# Fitting a minibinder to the helices of an archaeal PRD protein

A phenylalanine sits on the last helix of this target, offering a flat, water-shy ring with other aromatic side chains nearby. The target is a PRD domain-containing protein from a Candidatus Aenigmatarchaeota archaeon, and the sequence may represent just one domain.

Target sequence: MRSQEIAQILFNKLQTKSILITLNAIEYLRLKLKGLEPEVHLNEEKEIIDIIESHINNLTNIEKEEILFSLYTILFSLAQKISQRVGAG

The starting binder has 93 residues: GKSFEELKEVLEEIIRSGAPGDKSGEAISLIREVAPDELEEIVAEHPEFSFFLAVPLDRRRLRRLRRRLEDFLDEEDPEYVRLALAVIESRLA

Structure prediction before any mutation:
Amino acid sequence: MRSQEIAQILFNKLQTKSILITLNAIEYLRLKLKGLEPEVHLNEEKEIIDIIESHINNLTNIEKEEILFSLYTILFSLAQKISQRVGAG
Amino acid sequence: GKSFEELKEVLEEIIRSGAPGDKSGEAISLIREVAPDELEEIVAEHPEFSFFLAVPLDRRRLRRLRRRLEDFLDEEDPEYVRLALAVIESRLA
Repeated sequence: MRSQEIAQILFNKLQTKSILITLNAIEYLRLKLKGLEPEVHLNEEKEIIDIIESHINNLTNIEKEEILFSLYTILFSLAQKISQRVGAG
Repeated sequence: GKSFEELKEVLEEIIRSGAPGDKSGEAISLIREVAPDELEEIVAEHPEFSFFLAVPLDRRRLRRLRRRLEDFLDEEDPEYVRLALAVIESRLA
């Protein structure tokens, strides 16, 4: 499975969630890449973590890094939207 | 060099689109090939790129990037710089 397809699924799911969920997904995947077993803290992040977990064992390290980079892209996009809302609000 | 200009183009496209695409692997590869002085030049010209640079860099290069970004906190809109610093500190912890 291509990292791009997984990243698109994550992008679509994360657009309606708090930026905290994207940050937690990043930390989760980062720790998994180090060989650690991170905790899931919020119900909303469980959906995202389940998607990651359903694919992670079939991915190369390069593909995992591509997904991590994509999560940072999503984080950047969400941070820009928050900046716009703060200016308006 | 040529890879430096390619990195700028790739990152500009990622930022403009605001969405993940098939450019993530290319960006990671190009970031890892950039010389340390070129990395500092990118940050000086495009501090918004620093957010993406933080992902693939090793600990030594992350510390250098952190120092450079700290110079921008008083000079630029700091939101993306502060988020990049938070990512770097998380990675260095």

All structures and binding changes here are computed by a model, and none is measured. Every mutation is in the binder, and each design is built on the running best and compared with it. At the outset, the model cannot place the binder on the target with confidence.

## 1. Ser24

The first design puts tyrosine in place of Ser24, in helix 2, where no contacts can yet be assigned. It comes out behind in the prediction. The binder's position remains uncertain, leaving no structural explanation.

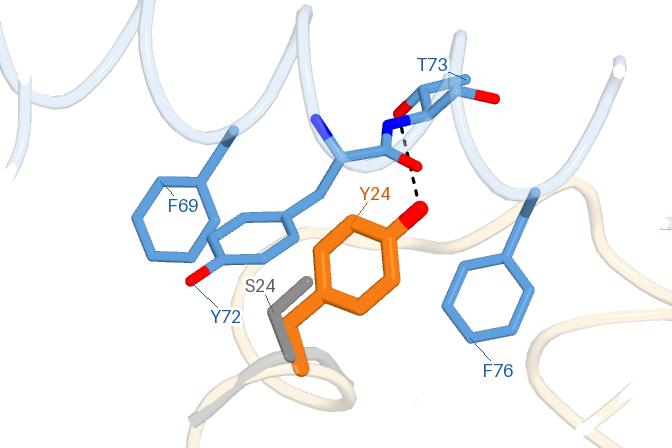
Tyrosine in place of Ser24 near target Phe69, Tyr72, Thr73 and Phe76, overlaid on the new pose, with the old side chain gray, the new one orange and target residues blue. Here and below, any dashes link polar atoms that lie close in one sampled model; the text follows the consensus of the predictions, so the two can differ.

## 2. Val55

Next is leucine in place of Val55, a helix 4 residue with no known partners so far. The mutation is expected to reduce affinity. Leucine is a little larger, but without a reliable pose we cannot tell whether size matters.

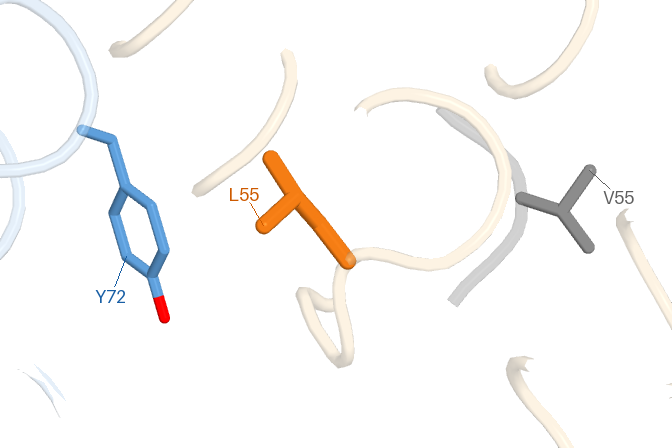
Leucine in place of Val55 near target Tyr72, overlaid on the new pose.

## 3. Ala19, Phe52 and Glu75

This design combines asparagine in place of Ala19, leucine in place of Phe52 and threonine in place of Glu75. Phe52 lies in helix 4 and the others in loops, all without assignable contacts. The prediction puts the combination behind. No clear pose emerges, and no single mutation can be blamed.

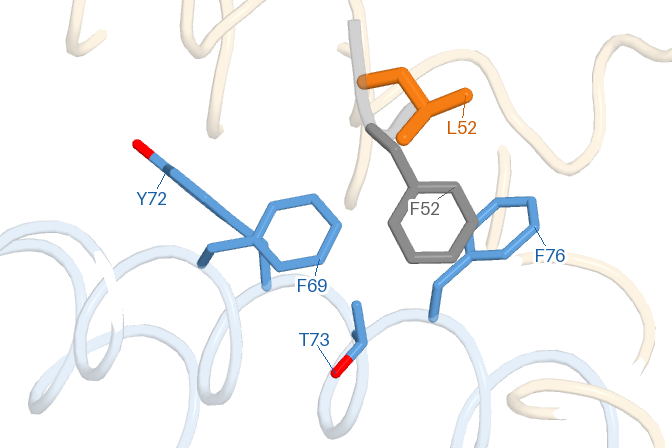
Leucine in place of Phe52, with target Phe69, Tyr72, Thr73 and Phe76.

## 4. Ser24, Ala27 and Leu83

Helix 2 receives alanine in place of Ser24 and asparagine in place of Ala27, while helix 6 receives phenylalanine in place of Leu83. None has an established partner. Together they are expected to reduce affinity. The placement is still too uncertain to say why, and the starting sequence remains the running best.

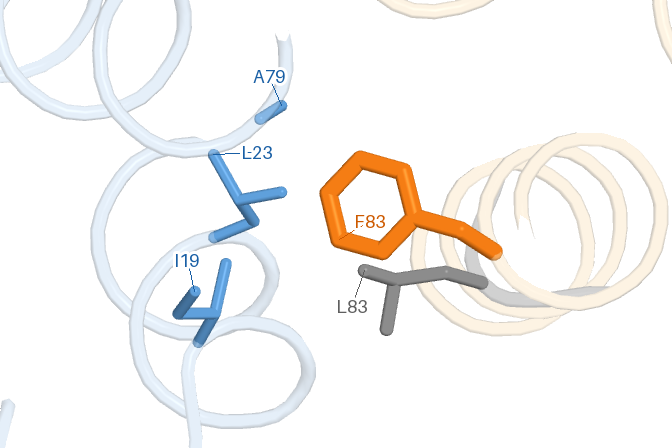
Phenylalanine in place of Leu83 near target Ile19, Leu23 and Ala79, overlaid on the new pose.

## 5. Glu79

Here helix 6 carries leucine in place of Glu79, whose contacts are likewise unknown. The design comes out ahead in the prediction and becomes the running best. The binder now settles into a definite position, with Leu79 grazing the target's Ala79 and Ser83. The contact is light, so the benefit may come partly from removing a charge beside a largely nonpolar surface.

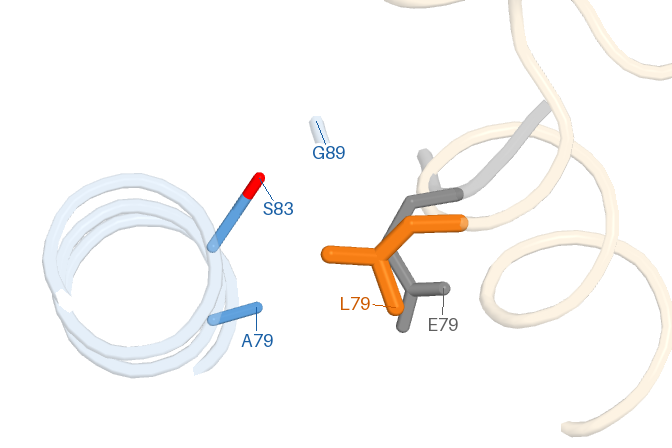
Leucine in place of Glu79, with target Ala79, Ser83 and Gly89.

## 6. Asp22

This design has glycine in place of Asp22, a loop residue that just brushes the target's Gln4. Affinity is expected to fall. The pose becomes uncertain again. So faint a contact explains little, though glycine's flexibility might loosen the loop.

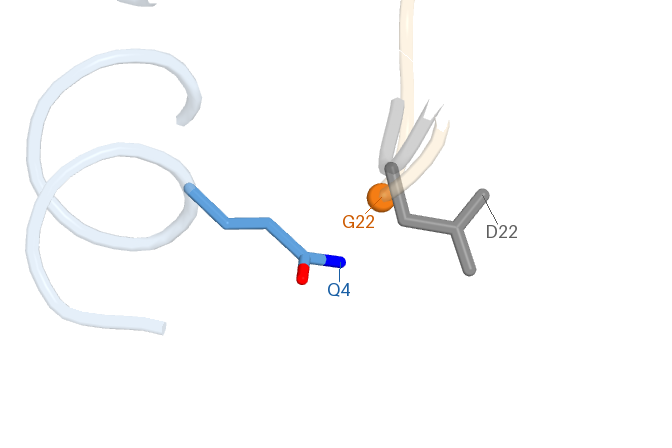
Glycine in place of Asp22, with target Gln4.

## 7. Ala86

With arginine in place of Ala86, a long, charged side chain enters helix 6 where alanine has no consistent contact with the target. The design lands behind in the prediction. The model can no longer place the binder reliably, for reasons the contacts do not reveal.

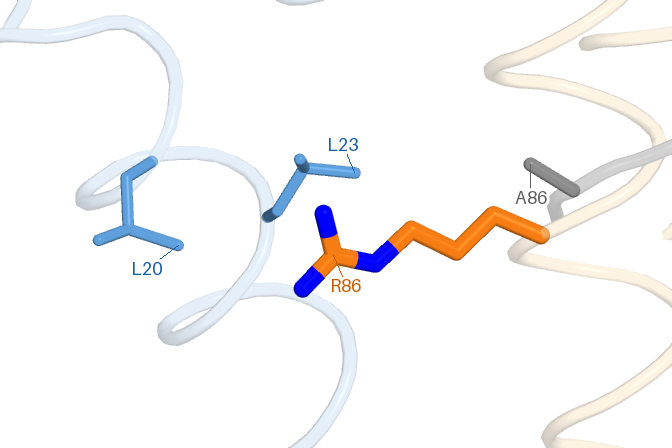
Arginine in place of Ala86, with target Leu20 and Leu23.

## 8. Pro20

The mutation is methionine in place of Pro20, a loop residue nestled against the target's Ala7, Phe11, Ser70 and Ile74. It is expected to reduce affinity sharply. No dependable pose survives. Proline's compact ring both fills space and restrains the backbone, and a long, flexible methionine probably cannot do the same.

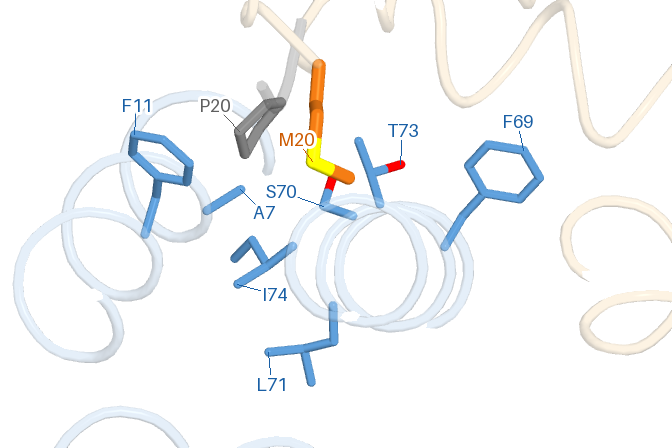
Methionine in place of Pro20 near target Ala7, Phe11, Ser70 and Ile74, overlaid on the earlier pose.

## 9. Phe52

Now leucine in place of Phe52 appears alone. The old ring reaches from helix 4 to the target's Phe69, Thr73 and Phe76. This design comes out far behind in the prediction, and its placement is uncertain. With these particular neighbors around it, the smaller leucine may leave too much of the aromatic patch uncovered.

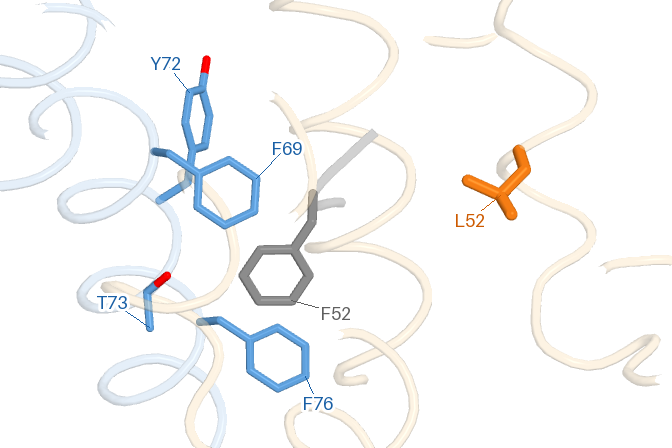
Leucine in place of Phe52 near target Phe69, Tyr72, Thr73 and Phe76, overlaid on the earlier pose.

## 10. Ala19

This design puts glutamate in place of Ala19, a loop residue resting on the target's Phe11. The mutation is expected to enhance affinity greatly and joins Leu79 in the running best. Glu19 still lies against Phe11, and the binder's Ile31 gains contact with the target's Phe69. Glutamate's longer carbon stem may cover the ring better while its charge stays in water, but the contacts do not fully explain so large a gain.

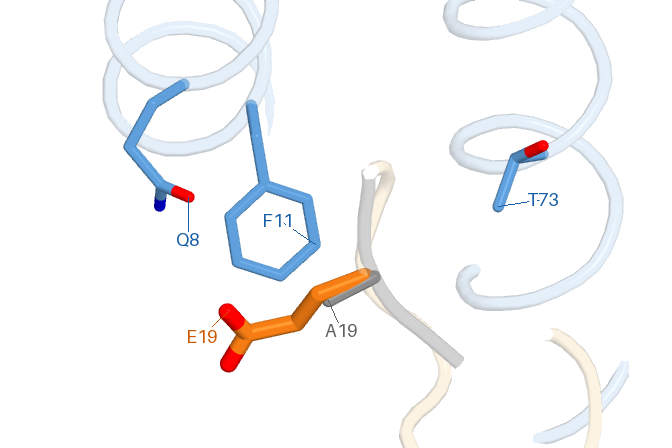
Glutamate in place of Ala19, with target Gln8, Phe11 and Thr73.

## 11. Tyr80

Helix 6 takes histidine in place of Tyr80, which leans on the target's Phe76. The prediction puts this design ahead, and it becomes the running best. His80 keeps that contact. The binder's Leu79 now presses on the target's Gln80 and its Leu83 on the target's Phe76, while Ile31 loses its contact with target Phe69. The smaller ring plausibly lets helix 6 sit closer.

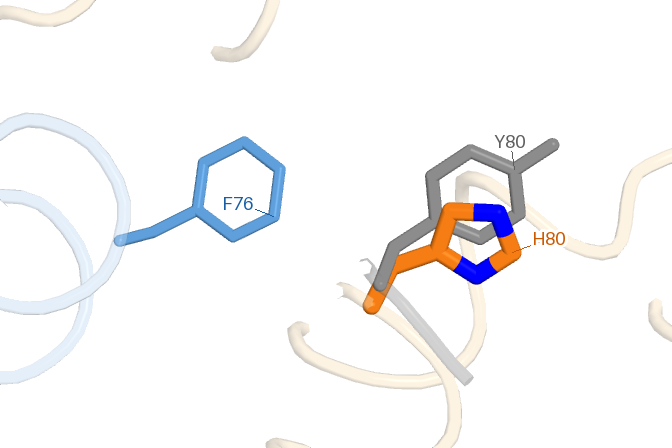
Histidine in place of Tyr80, with target Phe76.

## 12. Ser24

Tyrosine in place of Ser24 returns in a new setting. The serine now fits against the target's Glu66 and Phe69 and hydrogen-bonds to its Ser70. A large drop in affinity is predicted, and the model loses track of the pose. Tyrosine is probably too bulky for this niche and unable to reproduce the short-range hydrogen bond, which is also consistent with design 1.

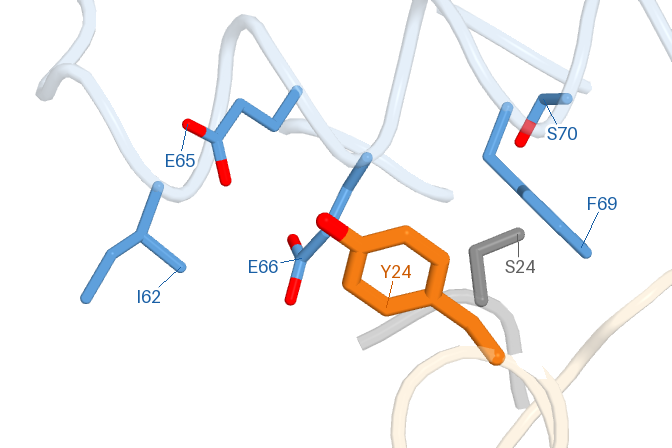
Tyrosine in place of Ser24, with target Glu65, Glu66, Phe69 and Ser70.

## 13. Glu76

Here we have proline in place of Glu76, in the loop before helix 6, where glutamate makes no lasting contact with the target. The design comes out behind in the prediction. Proline finds no partner either, and the binder's Leu79 and Leu83 lose their contacts with target Gln80 and Phe76, respectively. A stiffer loop may pull helix 6 out of position.

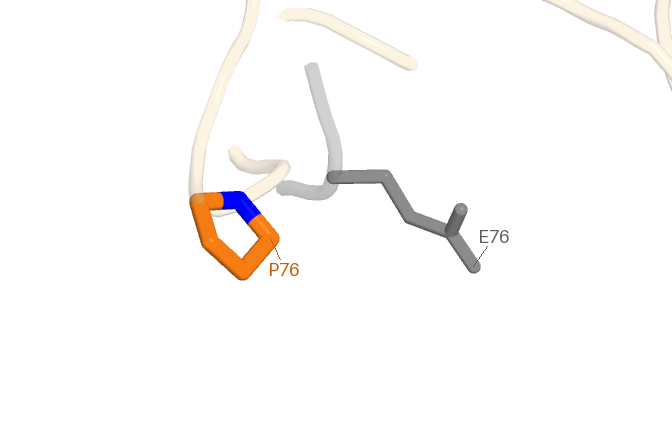
Proline in place of Glu76, overlaid on the new pose, with no target residue close enough to draw.

## 14. Ile15

This design has valine in place of Ile15, a helix 1 residue that skims the target's Phe76 and Gln80. It is expected to reduce affinity. Val15 only grazes Phe76 and no longer reaches Gln80. In these surroundings, the shorter side chain seems to give up reach with nothing in return.

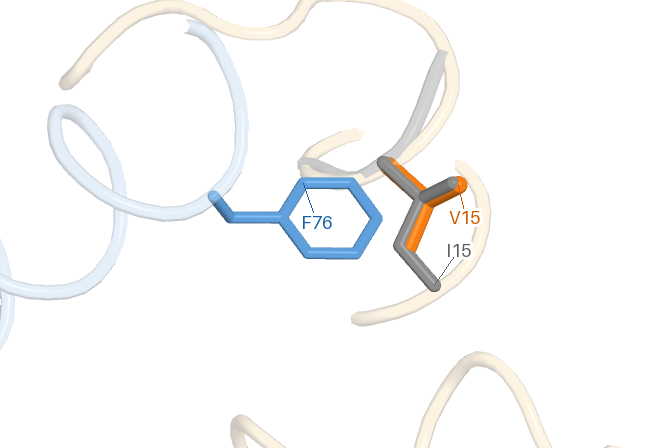
Valine in place of Ile15, with target Phe76.

## 15. Glu19, Ile28 and Arg91

The mutations are lysine in place of Glu19, valine in place of Ile28 and tyrosine in place of Arg91. Glu19 rests on the target's Phe11, Ile28 in helix 2 meets its Glu65, Glu66 and Phe69, and Arg91 in helix 6 brushes its Arg30 and Tyr72. The combination falls far behind in the prediction, with no trustworthy pose. The charge reversal, the shorter side chain or the new ring could each contribute.

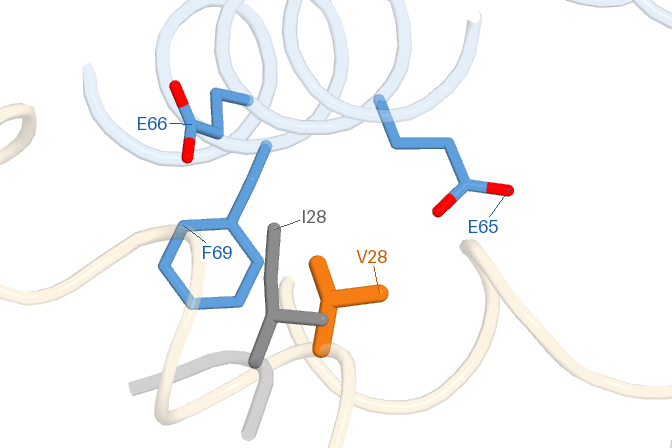
Valine in place of Ile28, with target Glu65, Glu66 and Phe69.

## 16. Ile14, Phe52 and Leu79

This design brings valine in place of Ile14, glycine in place of Phe52 and histidine in place of Leu79. Ile14 in helix 1 lies on the target's Phe69, Phe52 covers its Phe69, Thr73 and Phe76, and Leu79 meets its Gln80. Affinity is expected to drop steeply, and the binder's placement becomes unclear. All these mutations remove greasy surface, and glycine can also weaken a helix, but their shares cannot be separated.

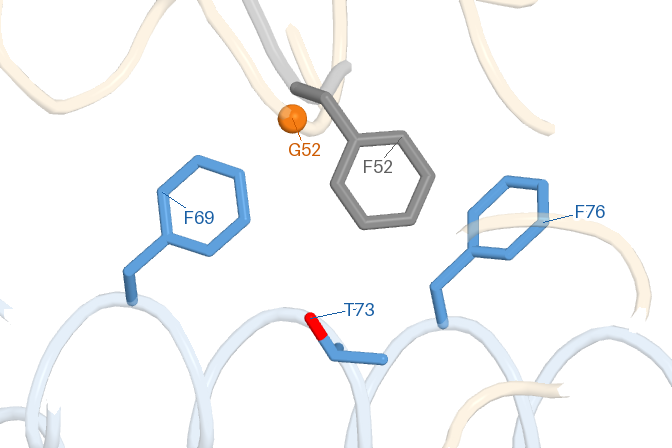
Glycine in place of Phe52 near target Phe69, Thr73 and Phe76, overlaid on the earlier pose.

## 17. Ile15, Phe51 and Phe52

Here valine in place of Ile15 accompanies leucine in place of Phe51 and leucine in place of Phe52. Ile15 skims the target's Phe76 and Gln80. In helix 4, Phe51 lies against the target's Tyr72, Leu75 and Phe76, and Phe52 against its Phe69, Thr73 and Phe76. The design comes out ahead in the prediction, and all three mutations enter the running best.

Val15 now sits firmly on target Phe76, Leu51 keeps the old ring's partners, and Leu52 trades target Phe76 for Tyr72. The binder's Glu48 and Phe49 also close on that phenylalanine, and its Asp77 hydrogen-bonds to target Ser83. Leu79 and Leu83 give up their contacts with target Gln80 and Phe76.

Val15 and Leu52 each fared worse alone, and Leu51 is untested alone, so none earns individual credit. Shrinking them together may let the binder repack around the target's rings, although the mutations adopted since design 9 could also matter.

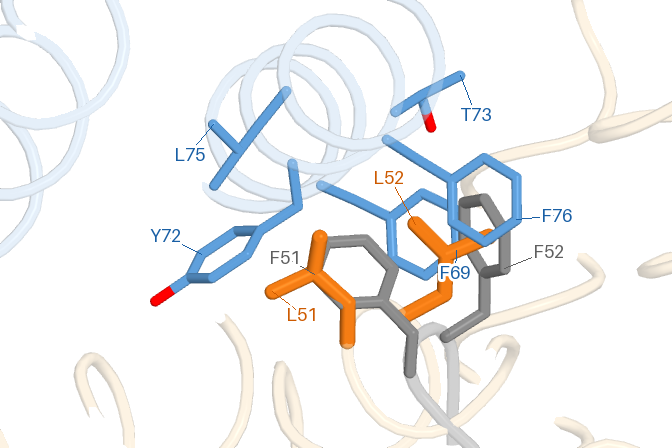
Leucines in place of Phe51 and Phe52, with target Phe69, Tyr72, Thr73, Leu75 and Phe76.

## 18. Ala86

Arginine in place of Ala86 appears again, with the alanine still lacking a regular partner. Predicted affinity is essentially unchanged, and the running best keeps alanine. Arg86 does reach the target's Leu23, but a new contact need not be a useful one. Given design 7, arginine seems at most tolerated here.

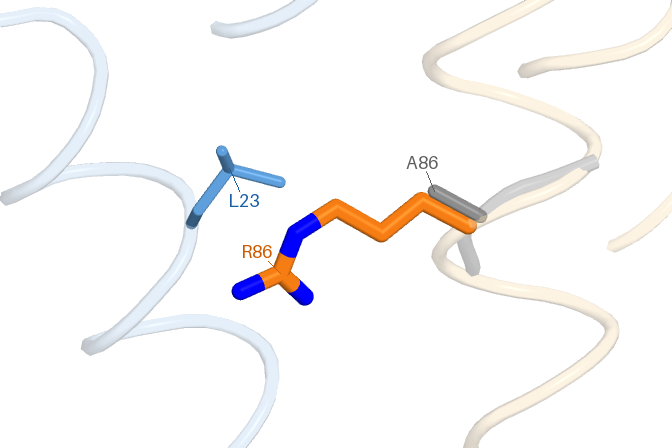
Arginine in place of Ala86, with target Leu23.

## 19. Asp71

This design puts arginine in place of Asp71, a helix 5 residue with no sustained contact with the target. It comes out about level in the prediction and is not kept. Arginine finds no partner either, so the charge here probably matters little to the interface.

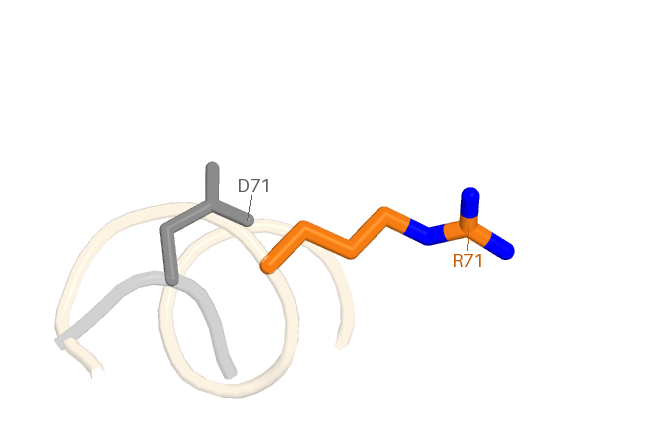
Arginine in place of Asp71, with no target residue close enough to draw.

## What this target wants

The best design overall is design 17: GKSFEELKEVLEEIVRSGEPGDKSGEAISLIREVAPDELEEIVAEHPEFSLLLAVPLDRRRLRRLRRRLEDFLDEEDPLHVRLALAVIESRLA

It carries Val15, Glu19, Leu51, Leu52, Leu79 and His80, comes out far ahead of the start in the prediction, and has a confidently modelled interface.

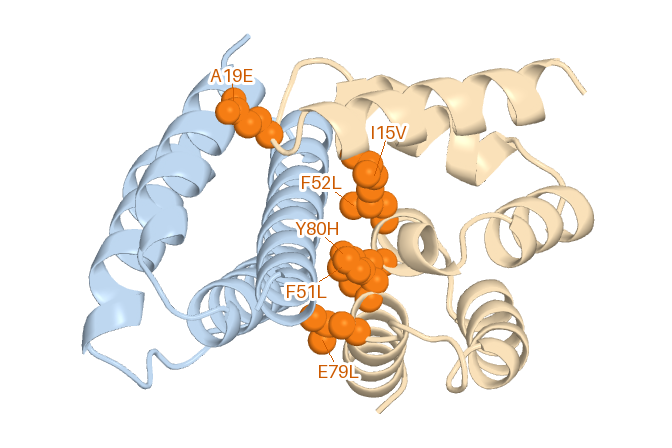
The final complex, with the target pale blue, the binder pale orange and side chains that differ from the start as orange spheres.

The predictions favor closely fitted, mostly aliphatic side chains around the target's Phe69, Tyr72 and Phe76. The binder's Ile14, Val15, Ala27, Ile28, Phe49, Leu51, Leu52 and Val55 line this patch, with the smaller residues at 15, 51 and 52 favored as a set.

On one side, the predictions favor the binder's Glu19 and rigid Pro20 against target Phe11, and a small Ser24 that can hydrogen-bond to target Ser70. On the other, they favor nonpolar Leu79, which ends up against target Ala79 and Ile82, and compact His80, which hydrogen-bonds to the backbone of target Phe76.

Polar contacts complete the modelled rim, though none is tested alone. The binder's Arg32 forms a salt bridge with target Glu65, while its Gly18 backbone, Asp77 and Ser90 hydrogen-bond to target Ser77, Ser83 and Glu27, respectively.

In the binder, the predictions argue against methionine at 20, glycine at 22, tyrosine at 24, proline at 76 and trimming position 15 or 52 in isolation. Arginine at 71 or 86 brings no expected benefit.